The starting design is a 79-residue minibinder that lays its second and third helices against the ribonuclease P protein component from Planctomycetaceae. Structures and binding effects here are all predicted, not measured.

Target: MNADNTPLPRTFPRECRMKTPAEFQRAYARKQRAGDRNLLIFCTPNGMTISRIGLSVSKKNGNAVCRNRKKRLLREAFRLTRHKLPIGFDYILIPRVDVQSTLEDYRKSLKYLTKKLARREAASNHQAATEQKTGQQP

Starting binder: ESEFERLKRMDLNQLTPDEAMDVFVRLIELMFELAKARGGDDGEDDSEEMQEMHSFTESAMSVMFARGINPFDDDEEEQ

Co-folded model of the target and the binder:
């Protein structure tokens, strides 16, 4: 079975959307950021068994049609790729303003950037656990 | 005068919601531009300038939320 044979939801699942100001502020405050030519991402662990996204698409991305296209492509890219992304993170996604990215561009950027961010987060957790175990920090 | 310094002087309480959103996203882009200009990986720039930009952007986000402007609201597509 592949995604092409599965009925697609009419909209992006609500449980995969970040919702509250506190959630967005927490994800941003974590300072875990990465970006490439298509996409900028901030993330934080969310303590859940799924990952969620929040989008930020400024008016400089073009008219409403252009902005809605970027939003739809990003949601679709996440939906199609989420099973391959690190689980348990809230991701803030910000498409690059002056770049016309394809669905595949966003899928590749999501995979690369979220794995980079997850590796940084894992390294940070390992360092914190080591500090507790030894009682020392250099 | 740098673009960040100009943006810092803007009164976010006086901007329209669309203007505030544009400023917020532009601040984010400037952070990544600064990291690239300094030759580092975008997530590894820990300079004092980067920390200031991050803190100001965080404050801008807080002001936007206090005004009822959600920079992450995408309800437009659900209309």
């Amino acid at each position: 079975m592949n995604a092409d044979n599965t009925p697609l939801p009419r909209t992006f699942p609500r449980e995969c959307r970040m919702k509250t100001p506190a959630e967005f502020q927490r994800a941003y405050a974590r300072k875990q950021r990465a970006g490439d030519r298509n996409l900028l991402i901030f993330c934080t662990p969310n303590g859940m068994t799924i990952s969620r996204i929040g989008l930020s698409v400024s008016k400089k991305n073009g008219n409403a049609v252009c902005r809605n296209r970027k939003k739809r492509l990003l949601r679709e890219a996440f939906r199609l790729t989420r099973h391959k992304l690190p689980i348990g993170f809230d991701y803030i996604l910000i498409p690059r303003v002056d770049v016309q990215s394809t669905l595949e561009d966003y899928r590749k950027s999501l995979k690369y950037l979220t794995k980079k961010l997850a590796r940084r987060e894992a390294a940070s957790n390992h360092q914190a656990a080591t500090e507790q175990k030894t009682g020392q920090q250099p | 005068e740098s673009e960040f310094e100009r943006l810092k002087r803007m009164d976010l309480n006086q901007l329209t919601p669309d203007e505030a959103m544009d400023v917020f996203v532009r601040l984010i882009e400037l952070m990544f531009e600064l990291a690239k200009a300094r030759g580092g990986d975008d997530g590894e720039d820990d300079s004092e300038e980067m920390q200031e930009m991050h803190s100001f952007t965080e404050s801008a986000m807080s002001v936007m939320f206090a005004r009822g402007i959600n920079p992450f609201d995408d309800d437009e597509e659900e209309q």

The binder's Ile28 and Phe32 rest on the target's strands, its third helix covers target Gln25 and Tyr28, and its Phe72 sits against target Phe24, Ser56 and Ile92. Acidic binder loops meet target lysines and arginines. Each design is compared with the parent, the best so far, and substitutions always refer to the binder.

With Asn70 to Phe and Phe72 to Tyr, modelled binding moves sharply downward. No reliable pose emerges, so contacts cannot explain the loss. Asn70 had no steady partner, while Phe72 occupied a largely nonpolar site that may not tolerate a hydroxyl.

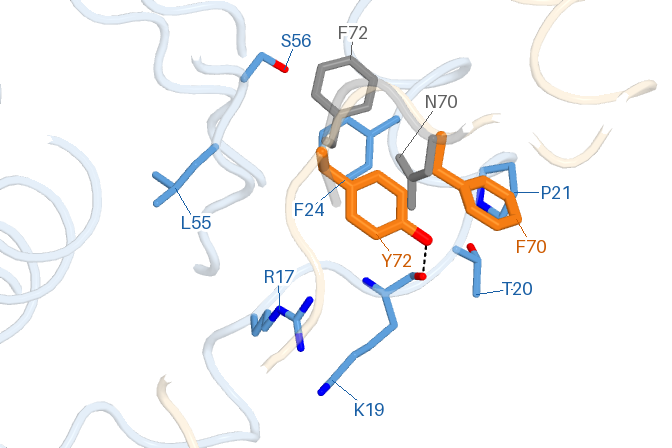
Phe72 to Tyr and Asn70 to Phe near target Pro21, Phe24 and Ser56, with old side chains gray, new ones orange and target residues blue. The close-ups each come from a single predicted structure, whose polar contacts are dashed; the text follows the consensus of the predictions, so the two can differ.

All told, the design with Gly43 to Ala and Phe72 to Met is predicted to bind more weakly. Ala43 touches target Arg120. Met72 keeps target Phe24 but trades Ser56 and Ile92 for Met18, Lys19 and Gly54, suggesting that a flexible chain settles differently from the ring.

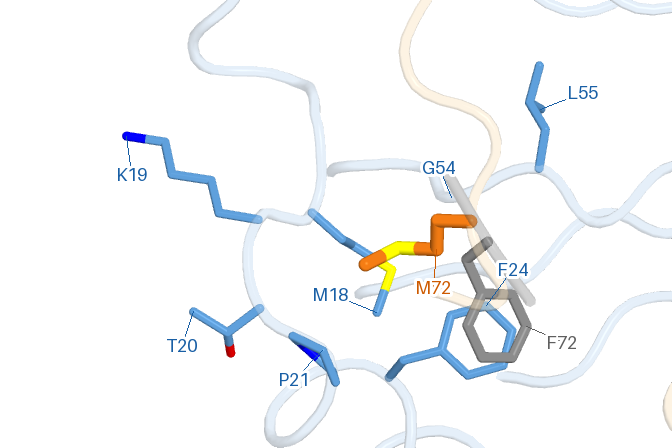
Phe72 to Met near target Met18, Lys19, Phe24 and Gly54.

Phe32 to Ala, Asp42 to Glu and Thr57 to Ile may render the binder far less potent, by prediction. Phe32 spanned target Arg33 to Gly35, Leu40 and Phe42, whereas alanine reaches only Leu40, a likely cost. Glu42 swaps a salt bridge with target Lys116 for one with Arg120, and position 57 stays on target Tyr28.

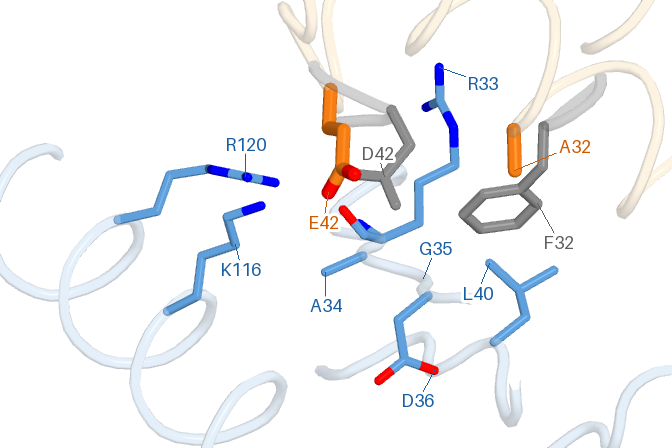
Asp42 to Glu and Phe32 to Ala near target Ala34, Leu40, Lys116 and Arg120.

As for Asp75 to Glu, the binder ends up binding better in the model, and this becomes the parent. Aspartate had no steady contact. The longer glutamate forms a salt bridge with target Arg17, and its backbone hydrogen-bonds to target Lys71. The binder's Glu76 and Glu77 also gain salt bridges, so the acidic tail seems to settle onto this basic surface.

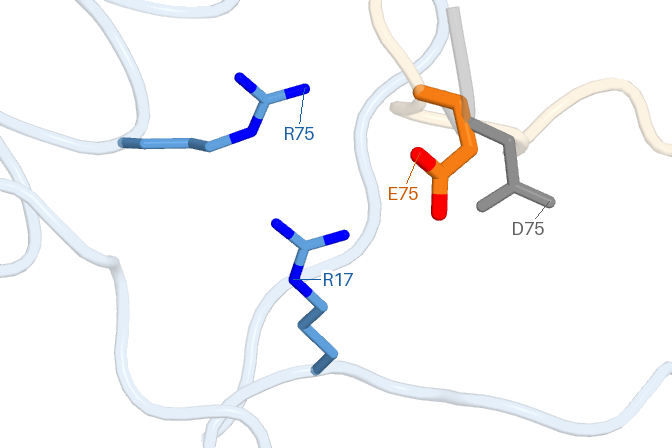
Asp75 to Glu near target Arg17 and Arg75.

Asp22 to Arg, Glu75 to Gln and Glu77 to Val raise a flag for a large predicted affinity loss. Position 22 leaves target Lys59 and Lys60, position 75 loses target Arg17, and position 77 loses salt bridges with target Lys59, Arg67 and Lys71. Removing three acids beside so much positive charge plausibly explains it.

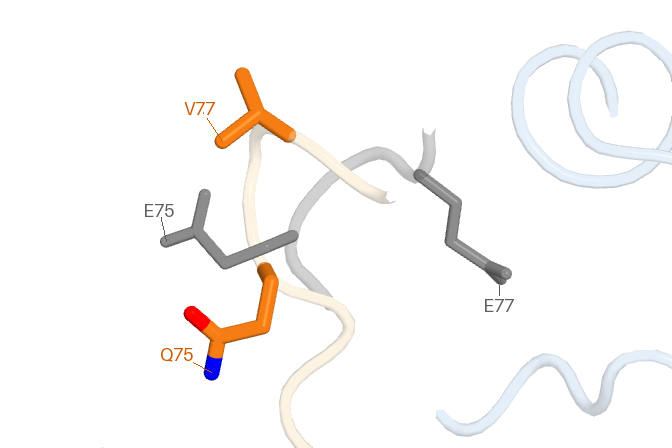
Glu77 to Val and Glu75 to Gln, with the old binder laid onto the new pose and no target residue close enough to draw.

After Ile28 to Val, Asp42 to Leu and Glu58 to Gln, the binder is expected to hold on more tightly, and all three carry forward. Val28 trades target Tyr28 for Leu40 while keeping Phe42 and Ile94. Leu42 gives up a hydrogen bond to target Gly35 but lies against Arg33 as well as Ala34, and Gln58 adds target Ala29. The binder's Glu29 gains a salt bridge with target Arg96. The credit cannot be divided.

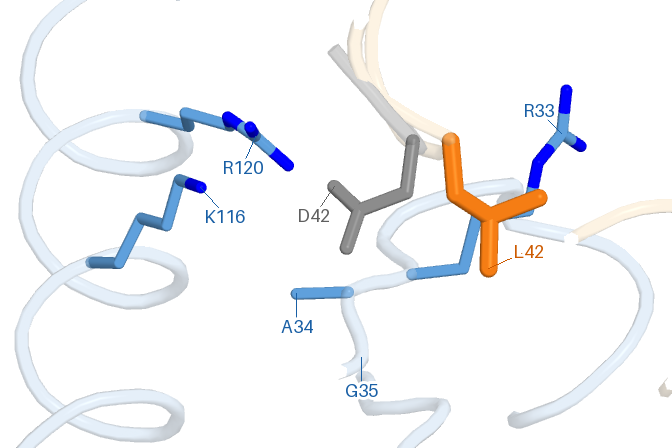
Asp42 to Leu near target Arg33, Ala34 and Gly35.

Per the model, binding after Phe32 to Ile and Glu76 to Phe falls steeply. With no dependable pose, only the old contacts offer clues: Phe32 covered target Gly35, Asp36, Leu40 and Arg96, and Glu76 paired with target Arg72 and Arg75. Losing either the ring or the charge could matter.

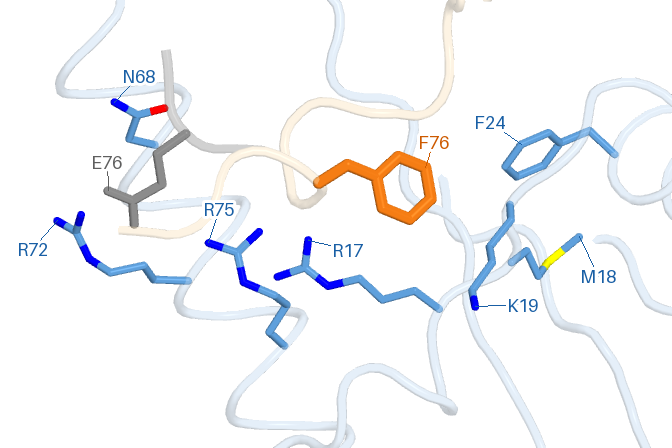
Glu76 to Phe, laid onto the parent's pose, near target Asn68, Arg72 and Arg75.

The design with His54 to Val and Phe72 to Leu binds more weakly overall in the prediction. Histidine nestled against target Tyr28, Ala29 and Lys31, while valine keeps only a backbone hydrogen bond to Tyr28. Leu72 shifts as methionine did, leaving target Ser56 and Ile92.

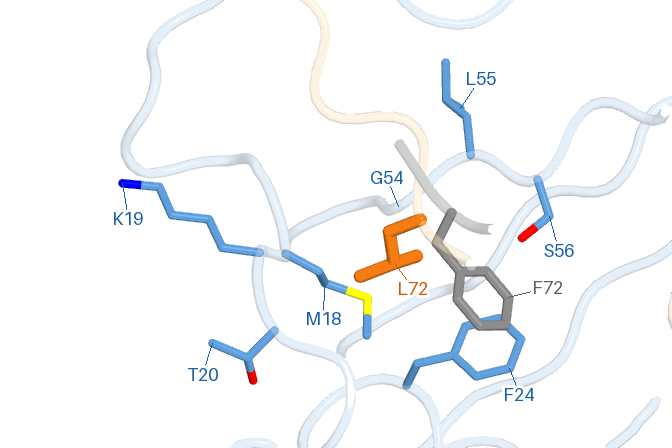
Phe72 to Leu near target Met18, Lys19, Phe24 and Ser56.

Asp22 to Glu, Met31 to Gln and Phe32 to Met are predicted to make the binder less potent. Glu22 bonds to the backbone of target Lys60 instead of Ser58 and Lys59, and Gln31 replaces packing on target Arg33 with hydrogen bonds to it and Tyr28. Met32 loses target Arg96, and the binder's Glu29 loses its bonds to target Arg96 and Val97. The new bonds apparently do not compensate.

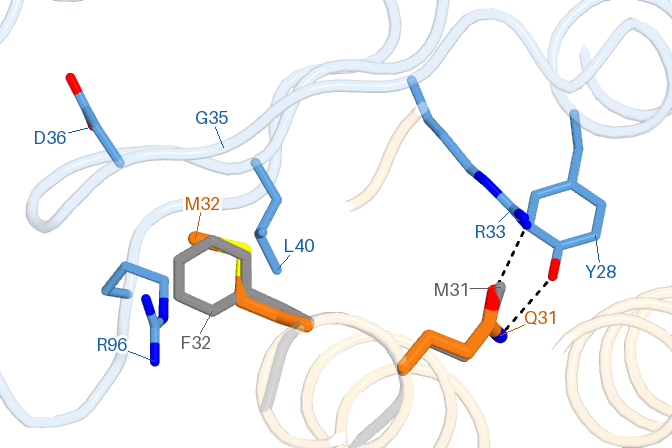
Phe32 to Met and Met31 to Gln near target Tyr28, Arg33, Leu40 and Arg96.

With Gln51 to Lys and Asn70 to Ser, predicted binding ends up better, giving a new parent. Neither new residue has a steady target contact, and Asn70 only grazed target Phe24. Any benefit is probably indirect: the binder's Asp73 now pairs its backbone with target Leu55 and rests on Lys71.

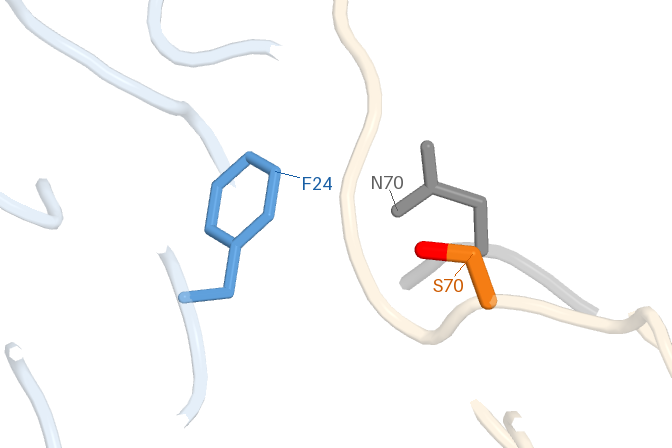
Asn70 to Ser near target Phe24.

Phe24 to Tyr and Glu77 to Gln are flagged for a possible affinity loss in the model. Tyr24 gains a hydrogen bond to target Ser56 but trades target Tyr28 for Phe24, and the binder's Met21 slips off target Val57 and Ser58. Gln77 loses a backbone bond to target Asn68, along with a charge suited to this basic region.

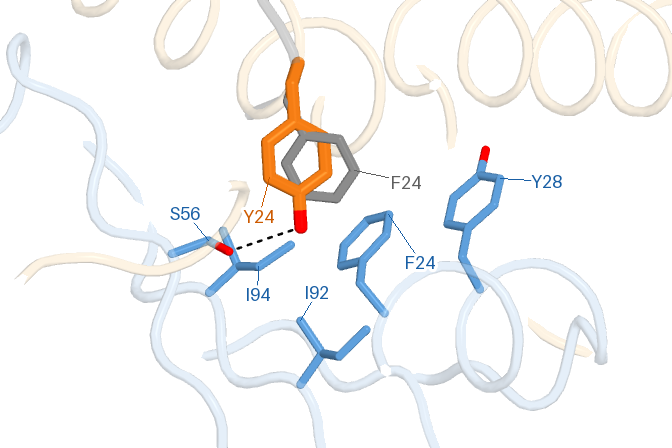
Phe24 to Tyr near target Phe24, Tyr28, Ser56 and Ile94.

After Asp18 to His, Met31 to Ile and Glu76 to Ser, the modelled grip is much looser than the parent's. His18 still touches target Lys59, but branched Ile31 scarcely reaches target Arg33, where methionine packed. Position 76 has no steady contact either way. Two acids are gone, and the binder's Glu29 and Glu44 lose salt bridges, so weaker charge attraction may contribute.

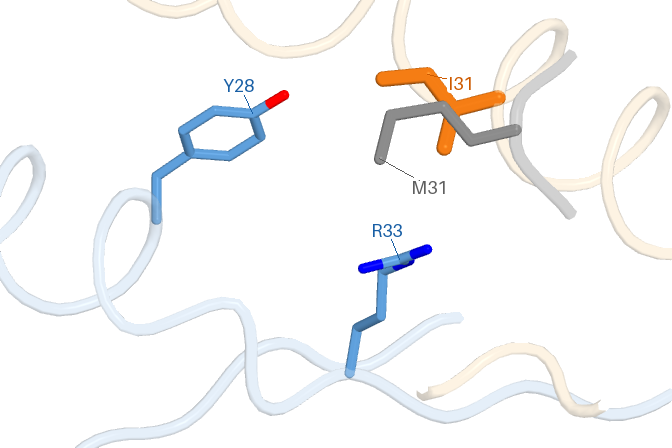
Met31 to Ile near target Tyr28 and Arg33.

Computed binding moves far downward with Glu29 to Trp, Phe72 to Ile and Glu76 to Asp. Tryptophan spreads over target Leu39, Leu40 and Ile94 to Arg96 but forfeits the Arg96 salt bridge and the Val97 hydrogen bond. Ile72 loses target Ser56 and Ile92, and position 76 stays unengaged. Added bulk seems a poor exchange for these specific contacts.

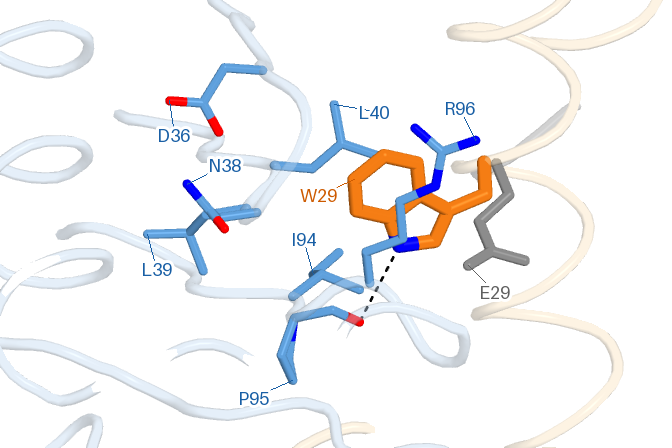
Glu29 to Trp near target Leu39, Leu40, Pro95 and Arg96.

Taken together, Val25 to Leu, Gly43 to Leu and Asp74 to Trp give much weaker predicted binding. Leu25 keeps target Ser56, Ser58 and Ile94. Leu43 abandons glycine's backbone pairing with target Arg33 and lies against Lys116 and Arg120. Trp74 presses against target Phe12, Arg17 and Leu55, where aspartate only brushed Arg17 and Arg75. The binder's Met21 and Phe24 lose contacts, suggesting that the bulk displaces helix 2.

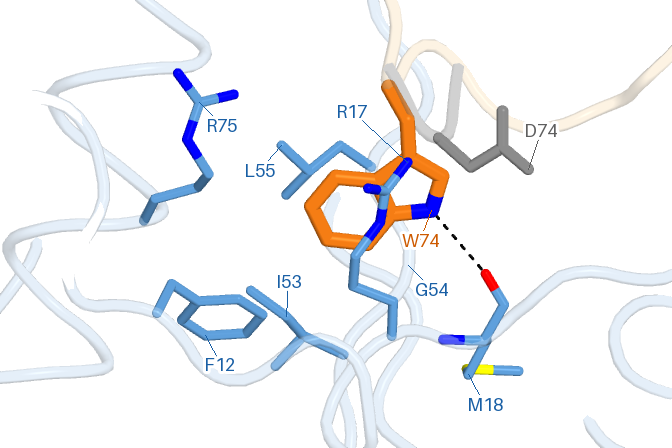
Asp74 to Trp near target Phe12, Arg17, Leu55 and Arg75.

Ala20 to Gly and Leu42 to Asp may leave the binder less potent, according to the model. Asp42 forms salt bridges with target Lys116 and Arg120 but stops packing on Arg33, and the binder's Glu29 leaves target Arg96 and Val97. Position 20 has no steady target contact, but glycine can destabilize a helix, so either substitution could be responsible.

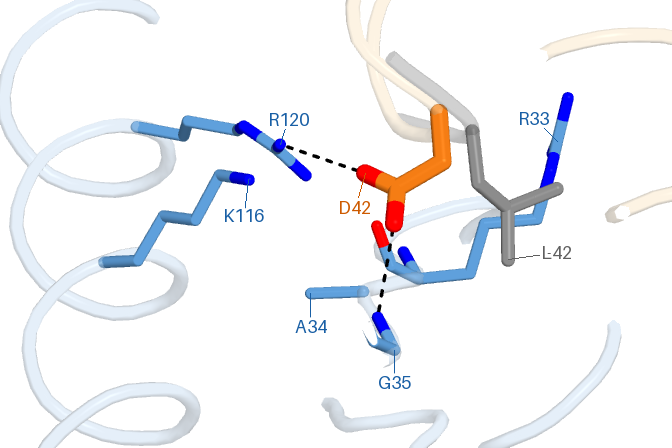
Leu42 to Asp near target Arg33, Gly35, Lys116 and Arg120.

As for Phe65 to Lys, the binder is expected to bind worse. The ring covered target Pro21, Phe24 and Gln25, whereas lysine touches only Pro21 and Ala22. This lone substitution suggests that the patch prefers a broad nonpolar side chain to a positive one.

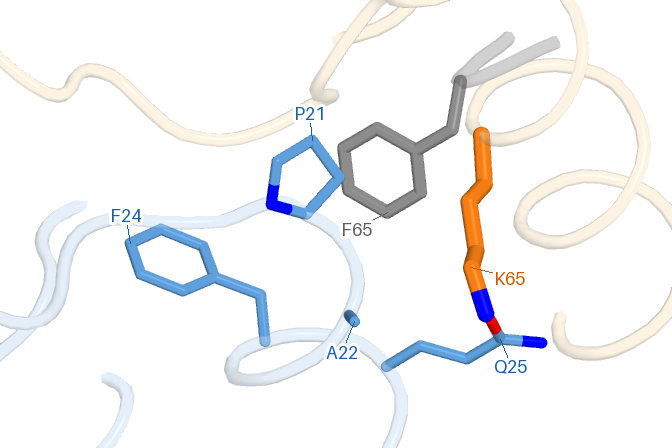
Phe65 to Lys near target Pro21, Ala22, Phe24 and Gln25.

The best design carries Ile28 to Val, Asp42 to Leu, Gln51 to Lys, Glu58 to Gln, Asn70 to Ser and Asp75 to Glu. It is predicted to bind far better than the start, with a confidently modelled interface.

Final binder: ESEFERLKRMDLNQLTPDEAMDVFVRLVELMFELAKARGGDLGEDDSEEMKEMHSFTQSAMSVMFARGISPFDDEEEEQ

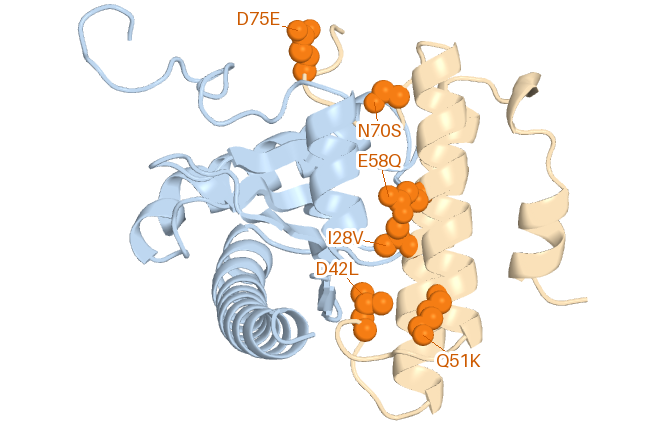
The final complex, with the target pale blue, the binder pale orange and side chains that differ from the start as orange spheres.

The predictions favor a nonpolar center bordered by acids. On the binder, Phe24, Val25 and Val28 cover the target's strands around Ile94, Phe32 covers target Leu40 and Arg96, and Phe65 and Phe72 flank target Phe24. Every design replacing one of these phenylalanines fares worse, though only Phe65 is changed alone. Met31, Leu42 and Gly43 suit the edge at target Arg33, and His54 suits target Tyr28.

At the border, the predictions favor Asp22 by target Ser58 and Lys59, Glu29 by target Arg96, and an acidic tail including Glu75, although its salt bridge does not persist in the final model. They argue against stripping these acids, putting lysine at position 65, or adding bulk at positions 29, 43 and 74, even when it makes new contacts. Most of this advice rests on combined substitutions, so each position's share remains uncertain.